The target is a DUF4124 domain-containing protein from Leptospira.

Target sequence: MHLTRGIFLFFLGFAATTYLSAEPTTYQYLDGNGNRFLVSGDSKKTIQYIPITAEQSSSGTYSGGDPVTKIINEKEYSVLADYFNKALDQKKIRIQNRVKGSGFVSVQGKKKQGYILDGSSVEKKELESYLFFLIGRIQ

Starting nanobody, numbered sequentially along the chain: QVQLQESGGGLVQAGGSLRLSCAASGNGFSRFLMGWYRQAPGKEREFVAAIDGLGRTRYADSVKGRFTISRDNAKNTVYLQMNSLKPEDTAVYYCASIDRDYWGQGTQVTVSS

Predicted starting complex, target first:
């Protein structure tokens, strides 16, 4: 699914200047249980984890734990962005329907892209494992 | 394709130390999220330690302060330094590329009282 992000204001003679100040890059990942990661590429790089509770999980026993917000440094952000972009760029792992075990990866900013990823795919598993590693939730 | 081989296990007295090694073959080792797991008889395999490509580490609570994971990317090797060993640390220790789901064959560590 590709959505073109346009400027939401009607065109004025200066729309190009407004467009150049567009939103910072934001990456998002949702795992198969509905746990959400947001990674901001703004001046202060951050990772935010928004979990599903055990009561909300399909198994009734899985818990994503507590929410996490962390500032990450430029090198950590660059590595994480590489994981995201590998997952975003791999056409062979895209699937049409959200199923258990699948992931949803997206980016907003200069580009707007989002795809549902096959749960057994290498790129999805690598991204997901690294995100949980960064927030200290290794399984 | 990645192949992992553990070594360095053995019998040691409580309070002693061991250093495990995990030799990896294959491309891209320097970027792998690598880890150690262990499995005692009759128990489920449990997480011990992990290290990413930047050298950041994570530890299970039961081993924090006693175990240190490290890597040498030039040698394609991950290490687990185990200090202040306890009988409860007795297990088969497995090296893993966690994000690639590859596992070694395991090495036995036995800690006697």
């Amino acid at each position: 699914m590709h959505l073109t992000r346009g400027i939401f204001l009607f065109f004025l003679g200066f729309a190009a200047t407004t467009y150049l100040s567009a939103e910072p890059t934001t990456y998002q990942y949702l795992d198969g249980n509905g746990n959400r990661f947001l990674v901001s590429g703004d001046s202060k790089k951050t990772i935010q984890y928004i979990p599903i509770t055990a009561e909300q999980s399909s198994s009734g026993t899985y818990s994503g734990g507590d929410p996490v917000t962390k500032i990450i440094n430029e090198k950590e952000y660059s590595v994480l962005a590489d994981y995201f972009n590998k997952a975003l760029d791999q056409k062979k792992i895209r699937i049409q329907n959200r199923v258990k075990g699948s992931g949803f990866v997206s980016v907003q900013g200069k580009k707007k892209q989002g795809y549902i990823l096959d749960g057994s795919s290498v790129e999805k598993k690598e991204l997901e494992s690294y995100l949980f590693f960064l927030i200290g939730r290794i399984q | 394709q990645v192949q992992l081989q553990e070594s360095g296990g053995g019998l040691v007295q409580a309070g002693g130390s061991l250093r495990l090694s995990c030799a990896a073959s294959g491309n891209g080792f320097s970027r792998f999220l690598m880890g150690w797991y262990r499995q005692a008889p009759g128990k489920e395999r449990e997480f011990v330690a992990a290290i990413d490509g930047l050298g950041r580490t994570r530890y299970a609570d039961s081993v924090k302060g006693r175990f240190t994971i490290s890597r040498d990317n030039a040698k394609n090797t991950v290490y687990l330094q185990m200090n202040s060993l306890k009988p409860e640390d007795t297990a088969v220790y497995y090296c893993a590329s966690i994000d690639r789901d590859y596992w070694g064959q395991g090495t036995q560590v036995t800690v006697s009282s």

All structures and binding effects described here were computed, not measured.

## Variant 1: F32Y

F32Y, in CDR1, raised predicted affinity and became the running best. Neither Phe32 nor Tyr32 kept up a contact with the target. Elsewhere, binder Arg56 gained a hydrogen bond to target Tyr130, and binder Arg100 to the backbone of target Gln139, so the benefit was probably indirect.

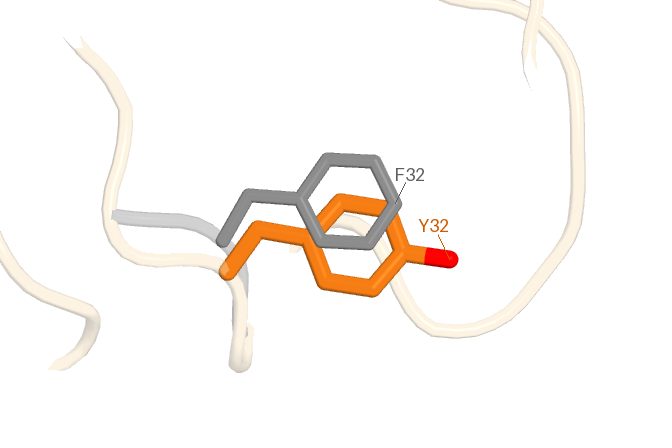
F32Y, with the old side chain gray and the new one orange; target residues, blue in other close-ups, are too distant to appear. In every panel, a dashed line is a polar contact in that particular model; the text follows the consensus of the predictions, so the two can differ.

## Variant 2: R56M

With R56M in CDR2, the modelled interaction got weaker. Arg56 had formed a salt bridge with target Glu76 and a hydrogen bond to Tyr130. Methionine still lay against target Glu76 and Phe133 but made neither polar contact, which likely explains the loss. A new salt bridge from binder Arg31 to target Asp82 did not compensate.

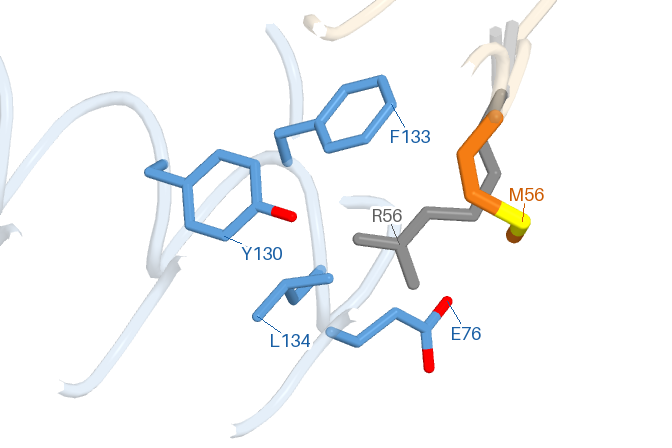
R56M beside target Glu76, Tyr130, Phe133 and Leu134.

## Variant 3: D99R

The CDR3 substitution D99R left predicted affinity about the same and was not kept. Asp99 had rested against target Lys125 and the similarly charged Glu126. Arginine formed a salt bridge with Glu126 but approached the positive target Lys86. Binder Tyr37 and Arg56 also lost their hydrogen bonds, and Ile98 its contact with target Ile138, so gains and losses may have cancelled.

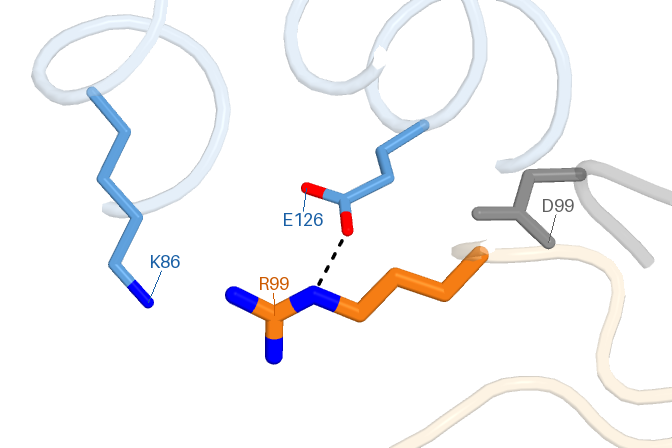
D99R near target Lys86 and Glu126, with the old binder laid onto the new pose.

## Variant 4: L54W

Predicted affinity fell sharply with L54W in CDR2. Leu54 had nestled against Lys75, Glu76 and Val79 on a target helix. With tryptophan, the nanobody could not be placed reliably, so its contacts are unknown, but the indole may be too bulky for this site.

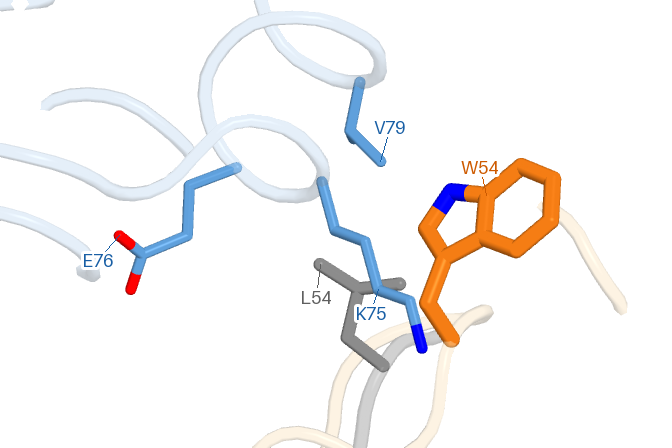
L54W beside target Lys75, Glu76 and Val79.

## Variant 5: I98F

I98F, in CDR3, was computed to be unfavorable. Isoleucine had made a hydrophobic contact with target Ile138, whereas phenylalanine only grazed target Glu126 and Ser129. Giving up that nonpolar pairing plausibly accounts for the cost, though binder Arg56 also came near the like charge of target Lys70.

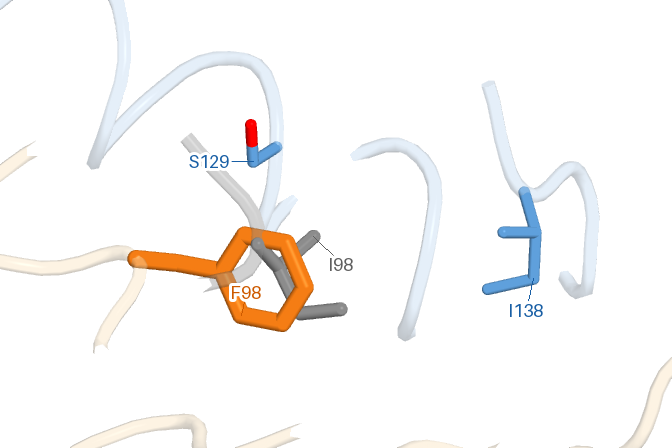
I98F with target Ser129 and Ile138.

## Variant 6: L33S

L33S, in CDR1, made the modelled interaction much weaker. Leu33 had sat against target Ser129, Tyr130 and Phe133, a largely aromatic helical surface. No dependable arrangement emerged for the variant; presumably a small, polar serine cannot cover that surface as leucine did.

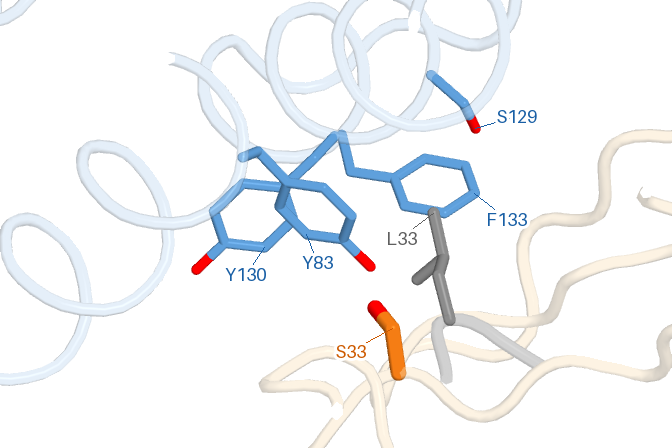
L33S among target Tyr83, Ser129, Tyr130 and Phe133.

## Variant 7: R58H

Predicted affinity was far lower for R58H in CDR2. Despite lying near target Lys70, Arg58 had hydrogen-bonded to the backbone of target Phe133 and Leu134 while resting on Phe133 and Gly136. The histidine complex was too uncertain to interpret, but a shorter side chain probably cannot reach those carbonyls near the helix end.

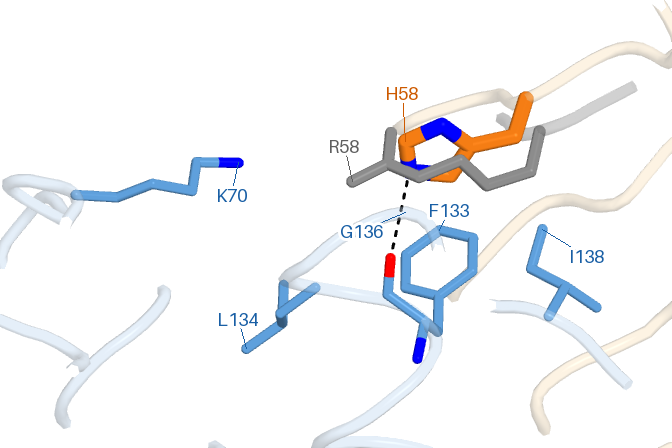
R58H with target Lys70, Phe133, Leu134, Gly136 and Ile138.

## Variant 8: D52V

D52V, also in CDR2, was computed to be strongly unfavorable. Asp52 had hydrogen-bonded to target Tyr130 and touched both that residue and Phe133. Valine's side chain cannot accept a hydrogen bond, which may be why the model found no convincing binding mode.

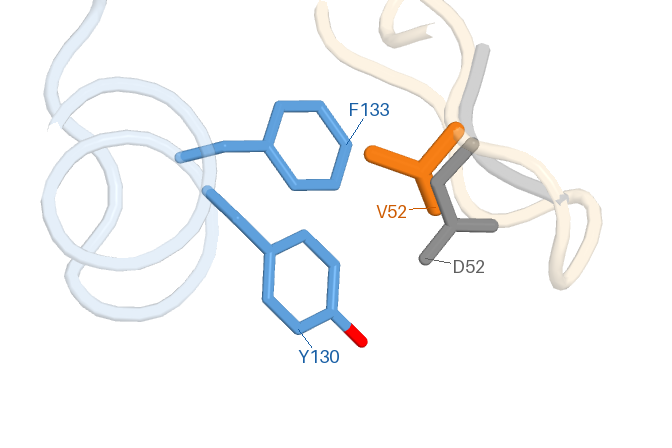
D52V facing target Tyr130 and Phe133.

## Variant 9: L33F

With L33F, predicted affinity fell steeply. Leucine's fit against target Ser129, Tyr130 and Phe133 gave way to an ill-defined complex. Taken with the serine result, this suggested that hydrophobicity alone is insufficient and that size and shape matter here.

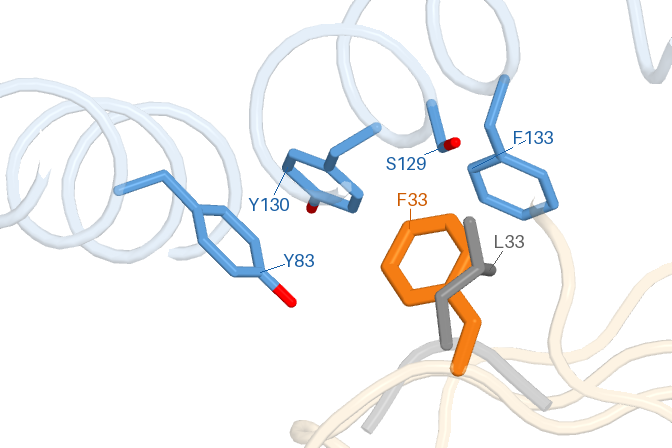
L33F among target Tyr83, Ser129, Tyr130 and Phe133.

## Variant 10: D52L

The modelled interaction got far weaker with D52L, and the nanobody's placement was unreliable. Leucine branches much as aspartate does and might seem suited to target Tyr130 and Phe133. Its failure pointed again to aspartate's hydrogen bond with the tyrosine.

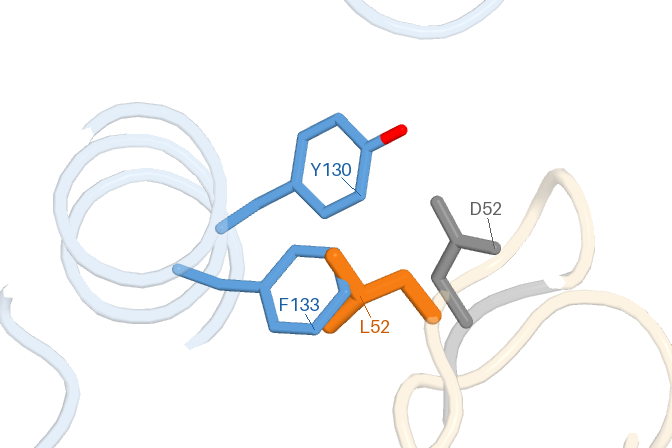
D52L laid onto the earlier design's pose, by target Tyr130 and Phe133.

## Variant 11: D52E

D52E gave a much lower predicted affinity, with no trustworthy geometry. Glutamate retains the carboxylate but carries it a methylene farther out. Charge therefore seems not to be enough: the contact with target Tyr130 probably depends on aspartate's reach as well.

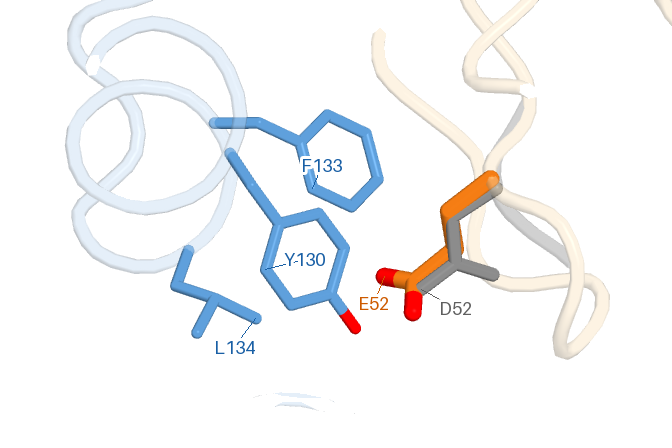
D52E laid onto the earlier design's pose, by target Tyr130, Phe133 and Leu134.

## Variant 12: D101V

D101V, in CDR3, lowered predicted affinity. Asp101 had formed a salt bridge with target Lys125, while valine merely leaned against it, and binder Asp99 lost its own contact with that lysine. Nonpolar contact appears to be a poor replacement for this charge pair.

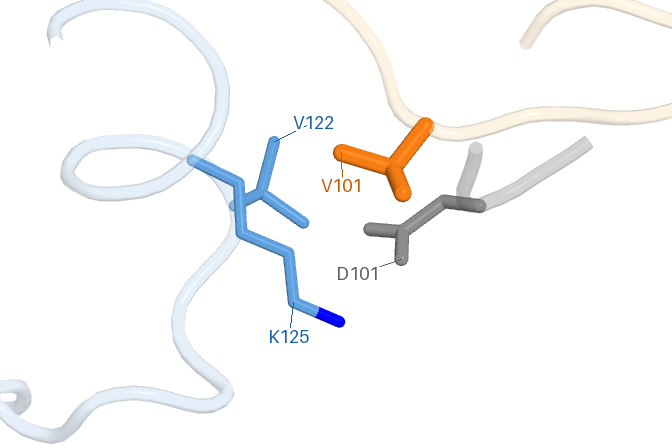
D101V beside target Val122 and Lys125.

## Variant 13: L33P

L33P was computed to be highly unfavorable and left the binding mode unresolved. Proline lacks the reach with which leucine met target Ser129, Tyr130 and Phe133, and its ring may also distort the CDR1 backbone.

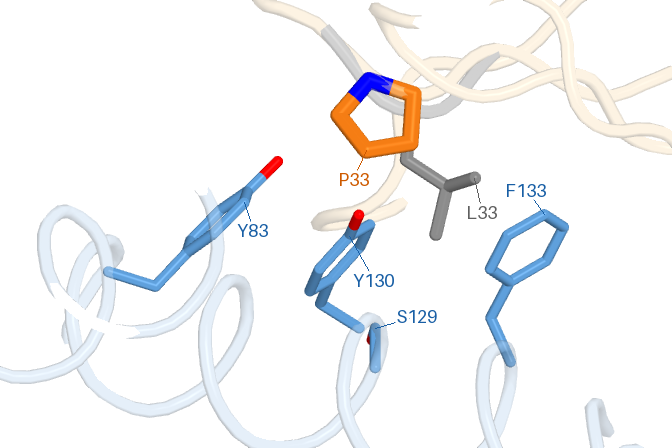
L33P laid onto the earlier design's pose, among target Tyr83, Ser129, Tyr130 and Phe133.

## Variant 14: R56K

Predicted affinity rose with R56K, which joined F32Y in the running best. Lysine preserved the salt bridge to target Glu76 and the contact with Phe133, lost the hydrogen bond to Tyr130, and settled against Leu134. Methionine had lacked that hydrogen bond too, so the salt bridge looks like the important feature, with lysine perhaps fitting the neighboring hydrophobic surface better than arginine.

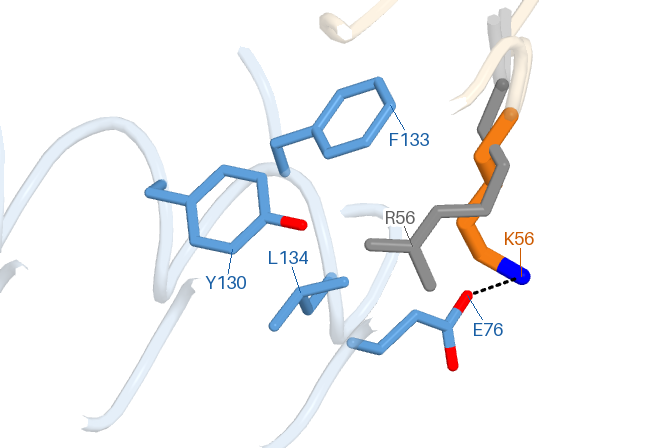
R56K beside target Glu76, Tyr130, Phe133 and Leu134.

## Variant 15: R58Y

R58Y greatly weakened the modelled interaction, and no credible complex resulted. Like histidine, tyrosine is a rigid ring that probably cannot reproduce the hydrogen bonds from arginine's guanidinium to the backbone of target Phe133 and Leu134.

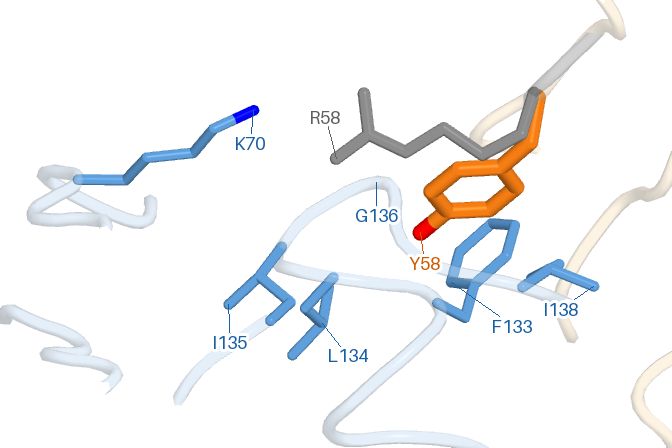
R58Y laid onto the earlier design's pose, with target Lys70, Phe133 through Gly136, and Ile138.

## Variant 16: D99G

With D99G, predicted affinity was much higher, and the substitution was carried into the running best. Asp99 had lain against target Lys125; glycine only brushed Val122, Lys125, Glu126 and Ser129. The new interactions arose elsewhere: binder Arg100 formed a salt bridge with target Glu126, and the binder's framework Phe47 met target Gln139.

Removing the side chain may have given CDR3 the room or flexibility to bring Arg100 into place. Arginine at position 99 had also paired with Glu126, but that variant lost other contacts along the way.

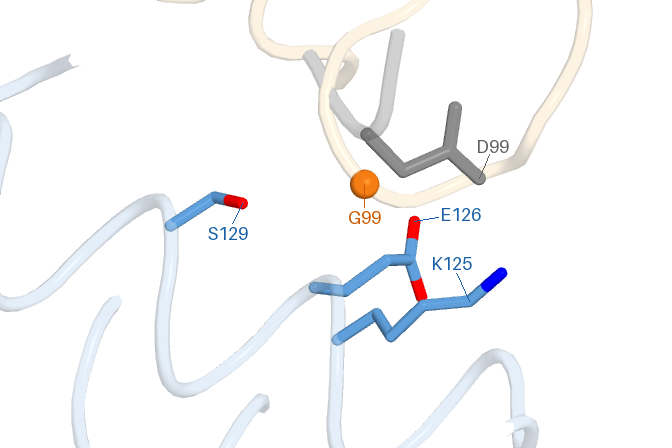
D99G near target Lys125, Glu126 and Ser129.

## Variant 17: L54I

L54I left the modelled interaction essentially unchanged and was not adopted. Isoleucine covered target Lys75, Glu76 and Val79 as leucine had, although binder Arg58 lost contact with target Ile138. The site seems to tolerate different branching at the same size.

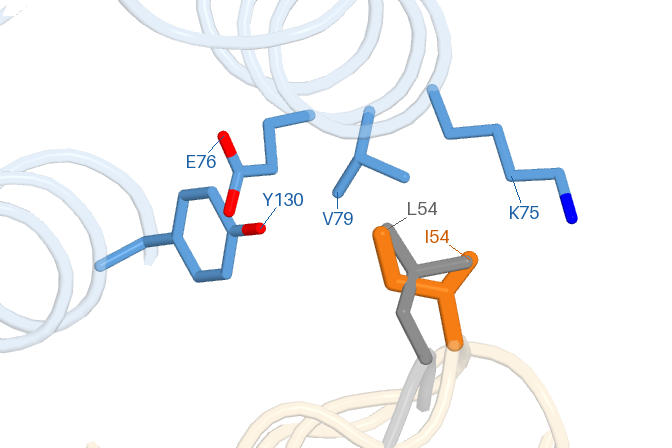
L54I beside target Lys75, Glu76, Val79 and Tyr130.

## The resulting design

The best design overall was F32Y/R56K/D99G, with a confidently modelled interface and a predicted affinity far higher than the starting nanobody's.

Final sequence: QVQLQESGGGLVQAGGSLRLSCAASGNGFSRYLMGWYRQAPGKEREFVAAIDGLGKTRYADSVKGRFTISRDNAKNTVYLQMNSLKPEDTAVYYCASIGRDYWGQGTQVTVSS

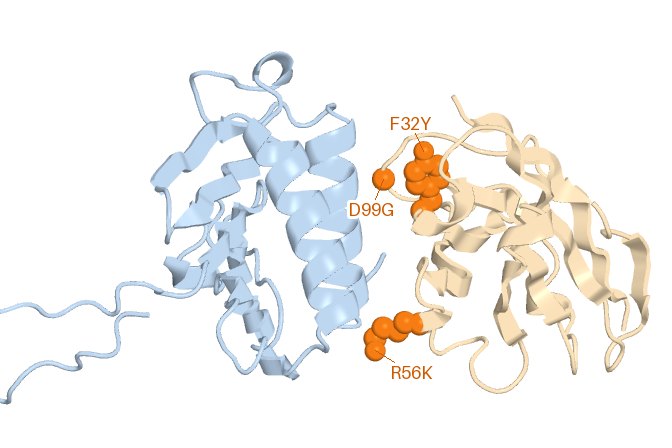
The final complex, with the target pale blue, the binder pale orange and F32Y/R56K/D99G as orange spheres.

## What this target wants

The predictions favor a close fit around target Tyr130 and Phe133. On the binder, that means leucine at 33 to cover the helix, aspartate at 52 to hydrogen-bond to the tyrosine, and arginine at 58 to reach the backbone near the helix end. Every replacement tried at these positions was computed to be very costly. Binder Ala50 also meets target Phe133, while binder Tyr37, Phe47 and Ile98 hold the target's terminal Ile138 and Gln139.

Around this core, the predictions favor complementary charges: binder Lys56 with target Glu76, binder Arg100 with target Glu126, and binder Asp101 with target Lys125. They also favor leucine or isoleucine at binder position 54, along with glycine at 99 and tyrosine at 32, which both appear to act indirectly. They argue against swapping the salt bridges at 56 and 101 for nonpolar contact, and against putting aromatic rings at 33, 54, 58 or 98.